# Reading an antibody interface through its mutations

A tryptophan stands out at the binding site of the target, a bacterial tetratricopeptide repeat-containing protein, amid helices bearing both nonpolar and acidic side chains. The binder is an antibody Fv, numbered sequentially along each chain. Every structure and outcome here is a computed prediction, untested by experiment.

Target sequence: MHERLQAALDALAQGDWQGAHDIAQDDPSPEGAWMHAHLHRLEGDEGNAAYWYRRAGRDPFPGTPEEEAAALREATGGGI

Starting design: VH: QVQLVQSGAEVKKPGSSVKVSCKASGYSFSIFIISWVRQAPGQGLEWMGRIIPLYDTTNYAQKFQGRVTITADKSTSTAYMELSSLRSEDTAVYYCARERWSSTSGSALDYWGQGTTVTVSS VL: QSVLTQPPSASGTPGQRVTISCSGSSSLMGRSSINWYQQLPGTAPKLLIYDNNKRARGVPDRFSGSKSGTSASLAISGLQSEDEADYYCAALDSSLLAWVFGGGIKLTVL

Computed backbone of the complex, before any changes:
Amino acid sequence: MHERLQAALDALAQGDWQGAHDIAQDDPSPEGAWMHAHLHRLEGDEGNAAYWYRRAGRDPFPGTPEEEAAALREATGGGI
Amino acid sequence: QVQLVQSGAEVKKPGSSVKVSCKASGYSFSIFIISWVRQAPGQGLEWMGRIIPLYDTTNYAQKFQGRVTITADKSTSTAYMELSSLRSEDTAVYYCARERWSSTSGSALDYWGQGTTVTVSS
Amino acid sequence: QSVLTQPPSASGTPGQRVTISCSGSSSLMGRSSINWYQQLPGTAPKLLIYDNNKRARGVPDRFSGSKSGTSASLAISGLQSEDEADYYCAALDSSLLAWVFGGGIKLTVL
Repeated sequence: MHERLQAALDALAQGDWQGAHDIAQDDPSPEGAWMHAHLHRLEGDEGNAAYWYRRAGRDPFPGTPEEEAAALREATGGGI
Repeated sequence: QVQLVQSGAEVKKPGSSVKVSCKASGYSFSIFIISWVRQAPGQGLEWMGRIIPLYDTTNYAQKFQGRVTITADKSTSTAYMELSSLRSEDTAVYYCARERWSSTSGSALDYWGQGTTVTVSS
Repeated sequence: QSVLTQPPSASGTPGQRVTISCSGSSSLMGRSSINWYQQLPGTAPKLLIYDNNKRARGVPDRFSGSKSGTSASLAISGLQSEDEADYYCAALDSSLLAWVFGGGIKLTVL
């Protein structure tokens, strides 16, 4: 789970939106849904972003997209 | 209204470097990609590389690896392309272009700067 | 290294339908969508078509794109004198994360 979502963030950082989306779409976790929302936020699809934030059990991320990317990196790979 | 405004024409000697700027306005700079494309006189379009300002990461065409450096300053919404060790064949118009991401392979260079003429002459 | 190939020129008369072609390897064409760009003399390129057949904002519906097999096409119906330009196909090669442009085709309107 966390390993795959880290790979999705790595793909996105290299400009591979579709590769990141394919991974997030297949991940049933709240973090997967949050990453999916982030991807739609980046492409400007506000409706799909809102849907996936709700699926993650979250309000839309209040910070910048850059701050959200950092928060996702921490949530998927942080801690231990 | 999306605009990309580039720096003015440059005349350079062989062996020197050139740095072209591309100031973006009318959109959220950090979440779009900036690509650089050049066109030699009478020739086609040639992609040089791109920067993803959100992650401060770059991709360069193999031909330019080691000579090109693309950077971005998010505080000024400006991208830069620097080409070193200039040769006469680097004489071209250099364009910046905004690159869209898409869930369905809709990646595209949807807005272009006006171009910057760089002339390399001995 | 990925390559997109276009004939060097094409021509037509006002009111005609013309088709401009672009081809690539089965590998590249199978994994990438095709964009089309118009470059009027002395100007920057402008996006016409993305994702094979979707028109960019403000592009008239007389411009249409398609892709089949190893070939992609830009069709221009109701040809007008202002359509005289260079036309480029392009793809983002997803394996390299690098753009590839065709060599361009000069369209002359007679």

Each trial mutates the baseline, meaning the best design so far.

## Trial 1: heavy-chain I31M, T58N and S102T

Heavy-chain I31 rests against target L42 and P65, while T58 grazes target Q14 and S102 grazes target W17 and Q18. How is predicted binding affected by these mutations?

Very negatively. The variant cannot be placed reliably on the target, and no single mutation can be blamed.

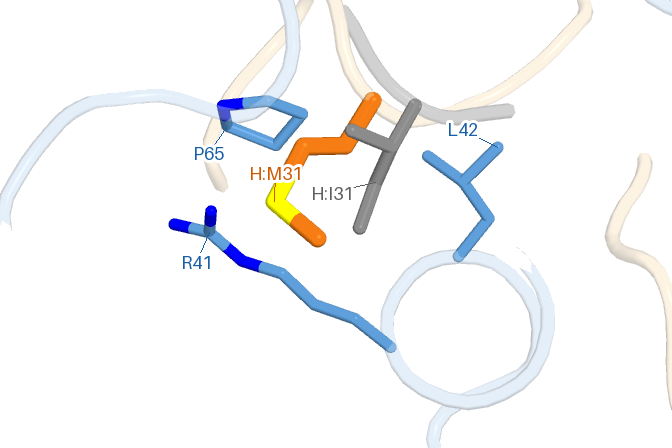
Heavy-chain I31M near target R41, L42 and P65, with the old side chain gray, the new one orange and target residues blue. In every panel, a dashed line is a polar contact in that particular model; the text counts only contacts that most of the models share.

## Trial 2: heavy-chain T104R, light-chain A56P and L97I

Heavy-chain T104 brushes target Q18. Light-chain A56 has no lasting contact, and light-chain L97 lies against target Q14 and D16. Does this variant gain or lose predicted affinity?

It loses predicted affinity. Its placement is too uncertain for contacts to explain why.

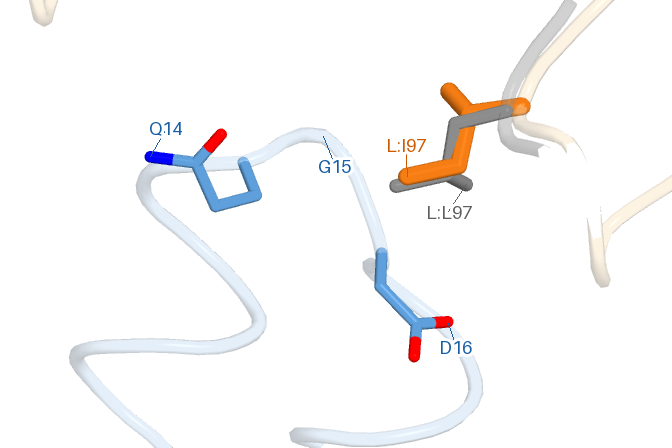
Light-chain L97I beside target Q14, G15 and D16.

## Trial 3: heavy-chain W101T and light-chain L97R

Heavy-chain W101 nestles against target L12, W17 and L42, and light-chain L97 meets target Q14 and D16. Should you expect threonine and arginine in their places to boost binding?

No, expect a steep decline. No dependable binding arrangement emerges. Losing two hydrophobic side chains is a plausible cause, though their effects are not separated.

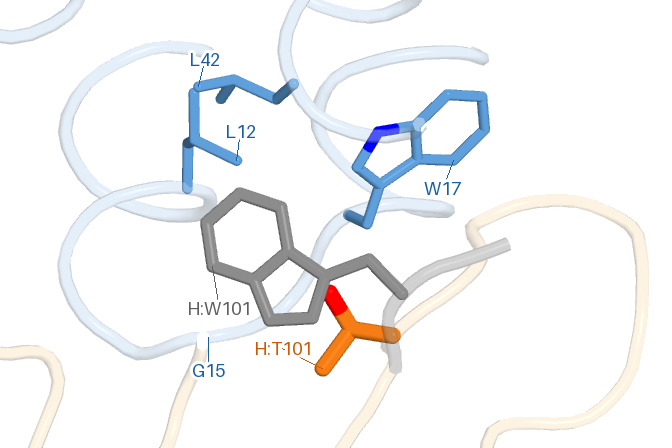
Heavy-chain W101T, overlaid on the baseline pose, with target L12, G15, W17 and L42.

## Trial 4: heavy-chain W101K

Only heavy-chain W101 changes, putting lysine where the ring meets target L12, W17 and L42. Is this variant worth pursuing for binding?

No, it is predicted to bind far worse. Its position is unresolved, but a flexible, charged chain probably cannot cover this nonpolar patch as a broad indole ring does.

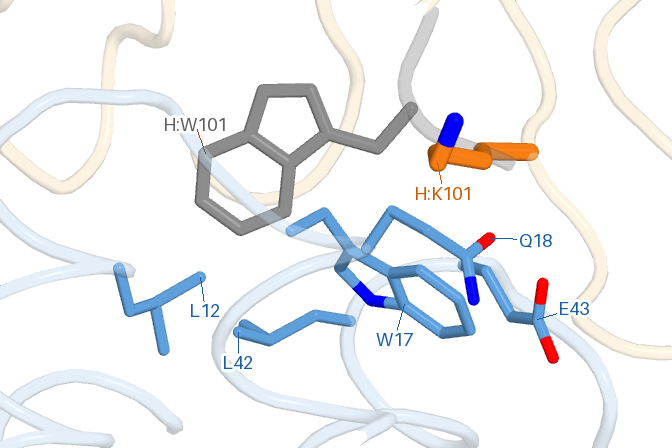
Heavy-chain W101K among target L12, W17, Q18, L42 and E43.

## Trial 5: heavy-chain R50H, I52L and T57I

Heavy-chain R50 skims target Q14 and G15, I52 leans on target Q14, and T57 hydrogen-bonds to the backbone of target A13. How does modelled binding respond to replacing all three?

It falls sharply, with no trustworthy geometry to inspect. Isoleucine lacks threonine's hydrogen-bonding hydroxyl, which may be part of the cost.

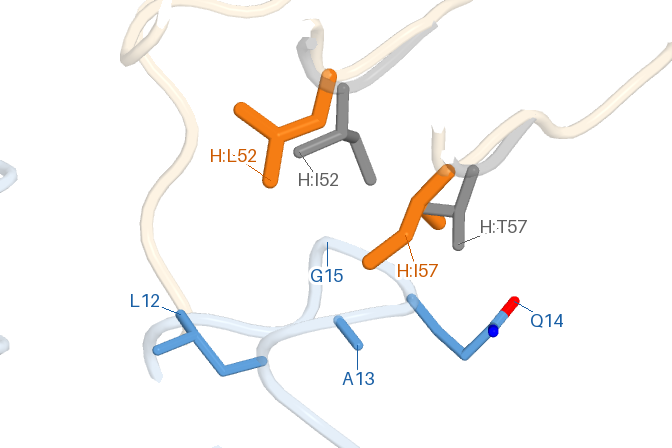
Heavy-chain I52L and T57I, overlaid on the baseline pose, with target L12, A13, Q14 and G15.

## Trial 6: light-chain S94R

Light-chain S94, in CDR-L3, makes no consistent contact with the target. With arginine there, is predicted affinity gained or lost?

It is gained, and this variant becomes the baseline. The arginine lies against target Q18, so its length probably bridges a gap that serine cannot.

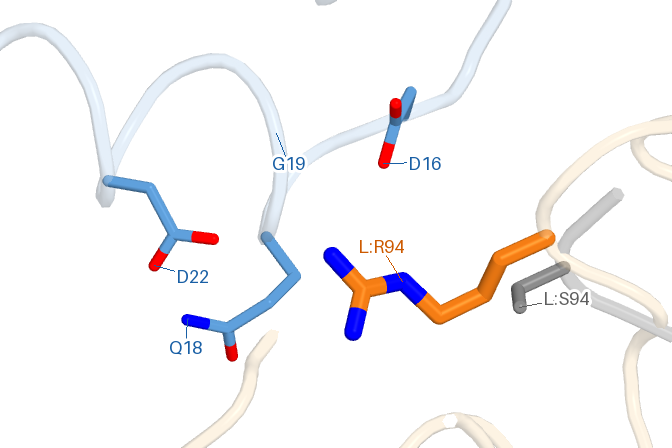
Light-chain S94R near target D16, Q18, G19 and D22.

## Trial 7: heavy-chain T58P and light-chain R94S

Heavy-chain T58 grazes target Q14, and light-chain R94 contacts target Q18. Are proline at the first and serine at the second likely to boost binding?

No, a decline is predicted. Neither new residue keeps a steady contact. Undoing the preceding gain could account for this, leaving proline's own effect unclear.

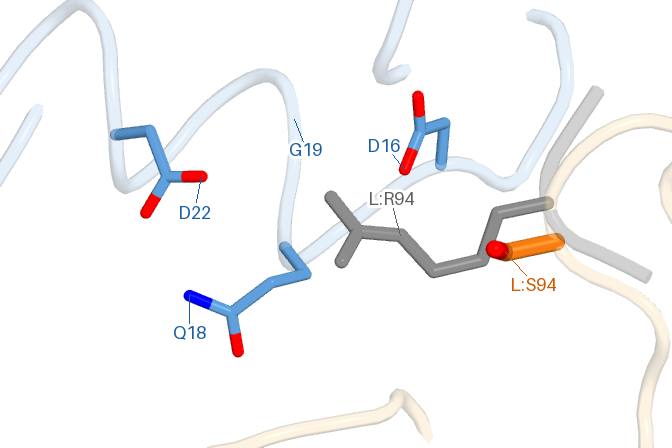
Light-chain R94S near target D16, Q18, G19 and D22.

## Trial 8: heavy-chain Y55F and T58A

In CDR-H2, heavy-chain Y55 covers target L12, A13 and A69, while T58 brushes target Q14. Is a variant that removes both hydroxyls worth pursuing?

Yes, it is predicted to bind better, and both mutations join the baseline. Heavy-chain F55 keeps the same partners, and A58 has no lasting contact. Phenylalanine may suit these nonpolar neighbours better, but either mutation could be responsible.

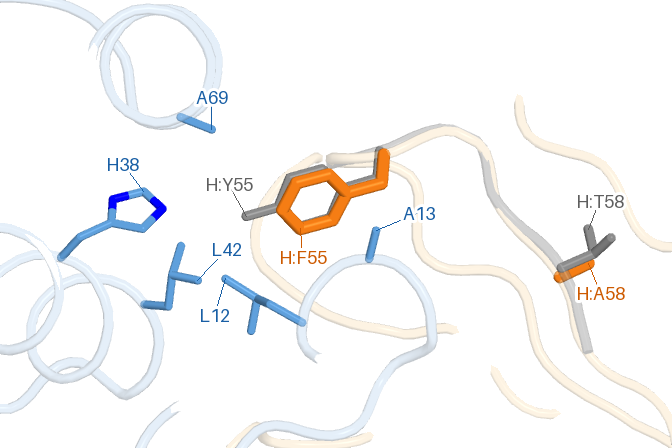
Heavy-chain Y55F and T58A with target L12, A13, H38, L42 and A69.

## Trial 9: heavy-chain W101E

In this baseline, heavy-chain W101 touches target L12, G15, W17, L42 and E43. How does glutamate there affect predicted binding?

Very negatively. The complex has no reliable structure. Glutamate likely both uncovers the hydrophobic patch and brings a repelling charge near target E43.

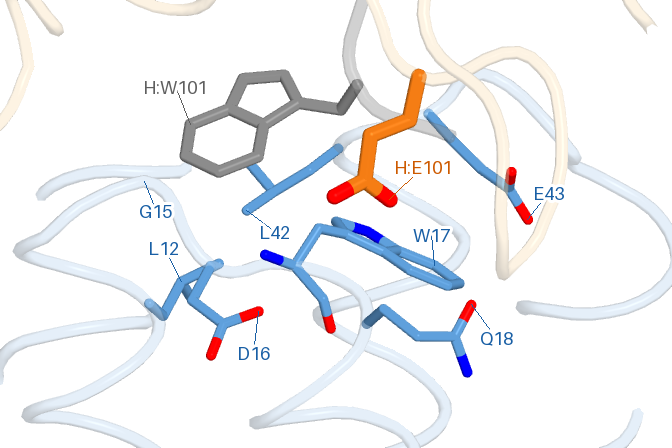
Heavy-chain W101E, overlaid on the baseline pose, with target residues including L12, W17, L42 and E43.

## Trial 10: heavy-chain I31V

Heavy-chain I31, in CDR-H1, sits against target L42 and P65. Does shortening it to valine raise or lower predicted affinity?

Neither; it stays about the same, and the baseline keeps isoleucine. Valine retains target P65 but not L42, while heavy-chain S103 gains a hydrogen bond to target E43. These changes may be minor or may cancel.

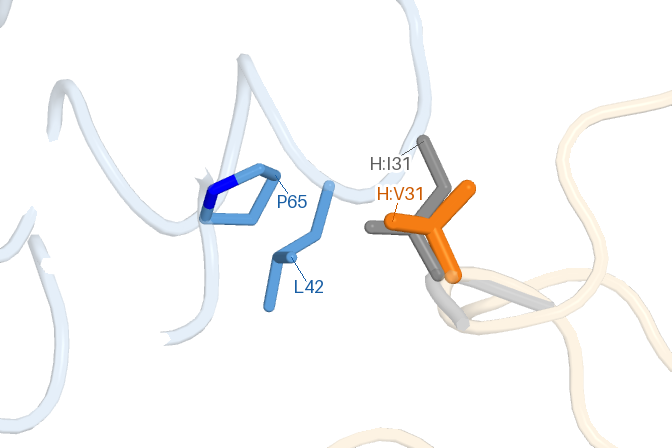
Heavy-chain I31V beside target L42 and P65.

## Trial 11: heavy-chain I52L and T57V, light-chain L97T

Heavy-chain I52 contacts target Q14, and T57 hydrogen-bonds to the target A13 backbone. Light-chain L97 spans target Q14, G15 and D16. Should you expect this trio to improve binding?

No, expect a large drop. Heavy-chain L52 and V57 both rest on target A13, without that hydrogen bond. Light-chain T97 only skims leucine's former partners, and heavy-chain W101 loses target G15. These losses apparently outweigh gains elsewhere, including a salt bridge from light-chain R94 to target D16.

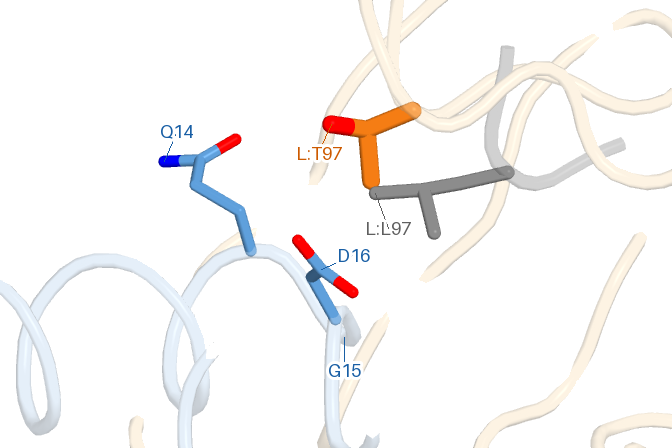
Light-chain L97T beside target Q14, G15 and D16.

## Trial 12: heavy-chain L54F and W101Y

Heavy-chain L54 fits against target L42, P65 and E66, and W101 against target L12, G15, W17, L42 and E43. Is this aromatic pair worth pursuing?

No, modelled binding is worse. Heavy-chain F54 meets target E66 and A69, while F55 loses target A69. Heavy-chain Y101 touches target W17 and E43 and hydrogen-bonds to target Q18. Neither new ring covers target L42, suggesting that added polar contacts do not repay the disturbed hydrophobic fit.

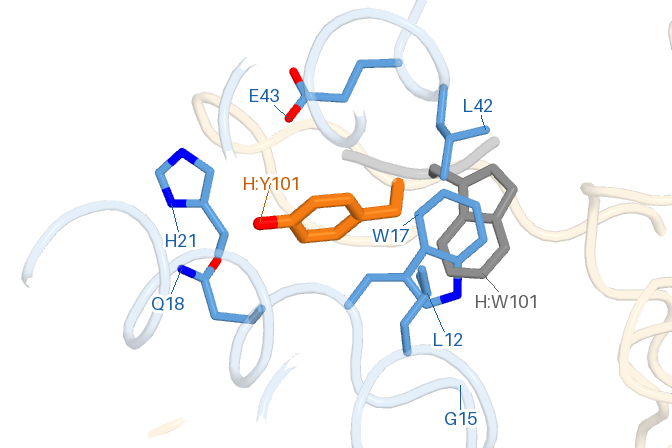
Heavy-chain W101Y with target residues including L12, W17, Q18, L42 and E43.

## Trial 13: heavy-chain I52V, S102A and A108Y

Heavy-chain I52 leans on target Q14. In CDR-H3, S102 grazes target W17 and E43, and A108 has no stable contact. Does the variant gain or lose predicted affinity?

It gains a great deal, and all three mutations enter the baseline. Heavy-chain A102 tucks against target W17, L42 and E43, although W101 gives up target L42. Heavy-chain T104 now meets target W17 and hydrogen-bonds to target E43. Heavy-chain V52 touches the target only lightly, and Y108 makes no steady contact. A small nonpolar residue at position 102 may seat the loop better, but no trial isolates it.

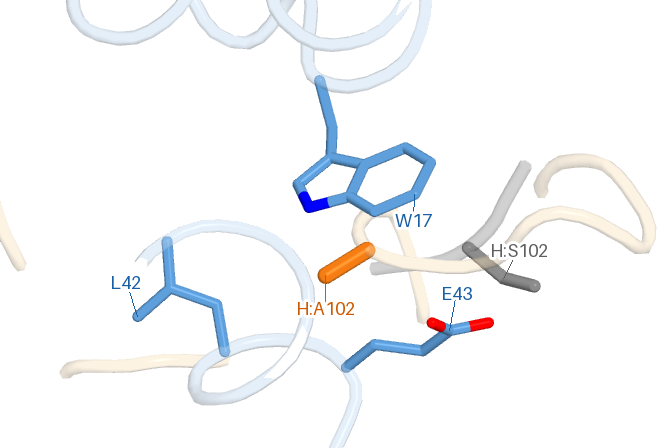
Heavy-chain S102A with target W17, L42 and E43.

## Trial 14: heavy-chain A102V and T104Y

Heavy-chain A102 contacts target W17, L42 and E43, while T104 touches target W17 and hydrogen-bonds to target E43. Should enlarging both boost binding?

No, a severe decline is predicted. Valine only brushes target W17 and E43, and tyrosine moves to target H21, losing the hydrogen bonds. The extra bulk probably prevents the loop from sitting closely.

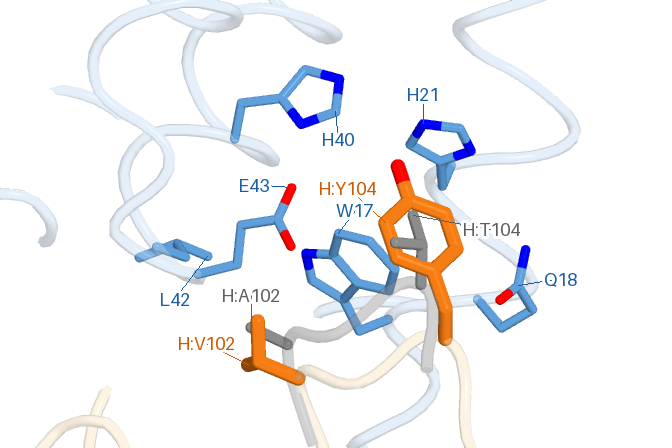
Heavy-chain T104Y and A102V with target residues including W17, H21, L42 and E43.

## Trial 15: heavy-chain R50G and F55M, light-chain L97D

Heavy-chain R50 now hydrogen-bonds to the target G15 backbone, and F55 covers target L12, A13 and A69. Light-chain L97 meets target Q14 and D16. What do these mutations do to predicted binding?

They weaken it greatly, leaving the geometry uncertain. Possible causes include losing arginine's hydrogen bond, removing the aromatic ring and placing aspartate beside target D16.

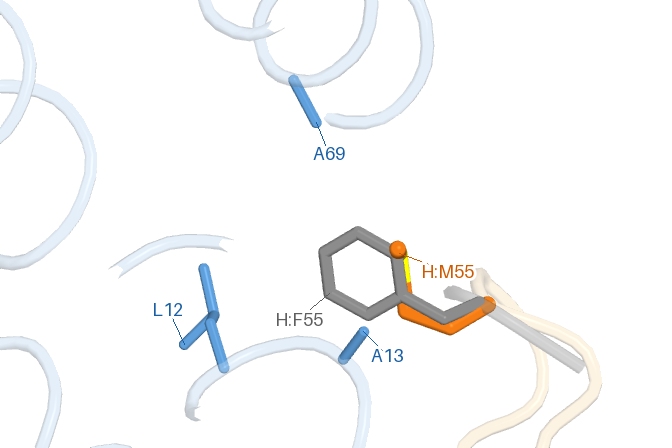
Heavy-chain F55M, overlaid on the baseline pose, with target L12, A13 and A69.

## Trial 16: light-chain R94K

Light-chain R94 lies along target Q18 and, in this baseline, forms a salt bridge with target D22. Does lysine, also positive, raise or lower predicted affinity?

It lowers it sharply. Lysine merely grazes target Q18, the salt bridge disappears, and heavy-chain T104 loses its hydrogen bonds to target E43. Arginine's reach and flat guanidinium group seem to matter beyond charge alone.

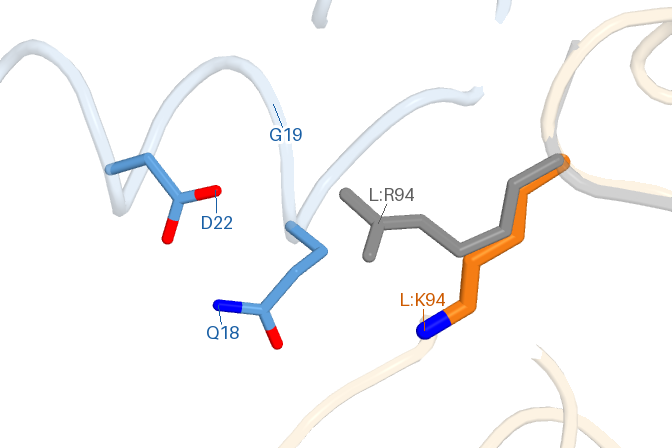
Light-chain R94K near target Q18, G19 and D22.

## What this target wants

The best design comes from trial 13 and ranks far above the start in predicted binding. It carries heavy-chain I52V, Y55F, T58A, S102A and A108Y, plus light-chain S94R.

Final design: VH: QVQLVQSGAEVKKPGSSVKVSCKASGYSFSIFIISWVRQAPGQGLEWMGRIVPLFDTANYAQKFQGRVTITADKSTSTAYMELSSLRSEDTAVYYCARERWASTSGSYLDYWGQGTTVTVSS VL: QSVLTQPPSASGTPGQRVTISCSGSSSLMGRSSINWYQQLPGTAPKLLIYDNNKRARGVPDRFSGSKSGTSASLAISGLQSEDEADYYCAALDRSLLAWVFGGGIKLTVL

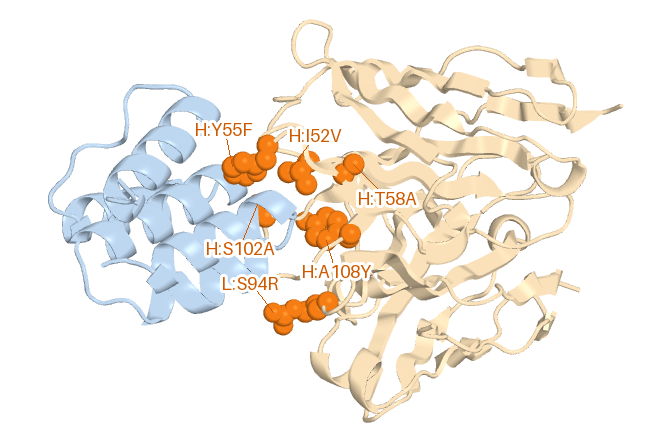
The final complex, with the target pale blue, the binder pale orange and side chains that differ from the start as orange spheres.

The predictions favor surrounding target W17 with heavy-chain tryptophan at 101, a small alanine at 102 and threonine at 104, which also hydrogen-bonds to target E43. Nonpolar heavy-chain I31, L54 and F55 cover target L12, A13, L42, P65 and A69, with valine tolerated at 31.

Around this core, the favored design has heavy-chain R50 and T57 hydrogen-bonding to the target backbone, and heavy-chain S30 and K74 engaging target E66. Light-chain R94 reaches target Q18 and D22, while light-chain L97 covers target Q14 and D16.

The predictions argue most directly against replacing heavy-chain W101 with a charged residue or light-chain R94 with lysine. Bulkier residues at heavy-chain 54, 102 or 104, loss of the heavy-chain T57 hydroxyl, and replacement of heavy-chain R50 or light-chain L97 also look best avoided, although that evidence comes only from combined mutations.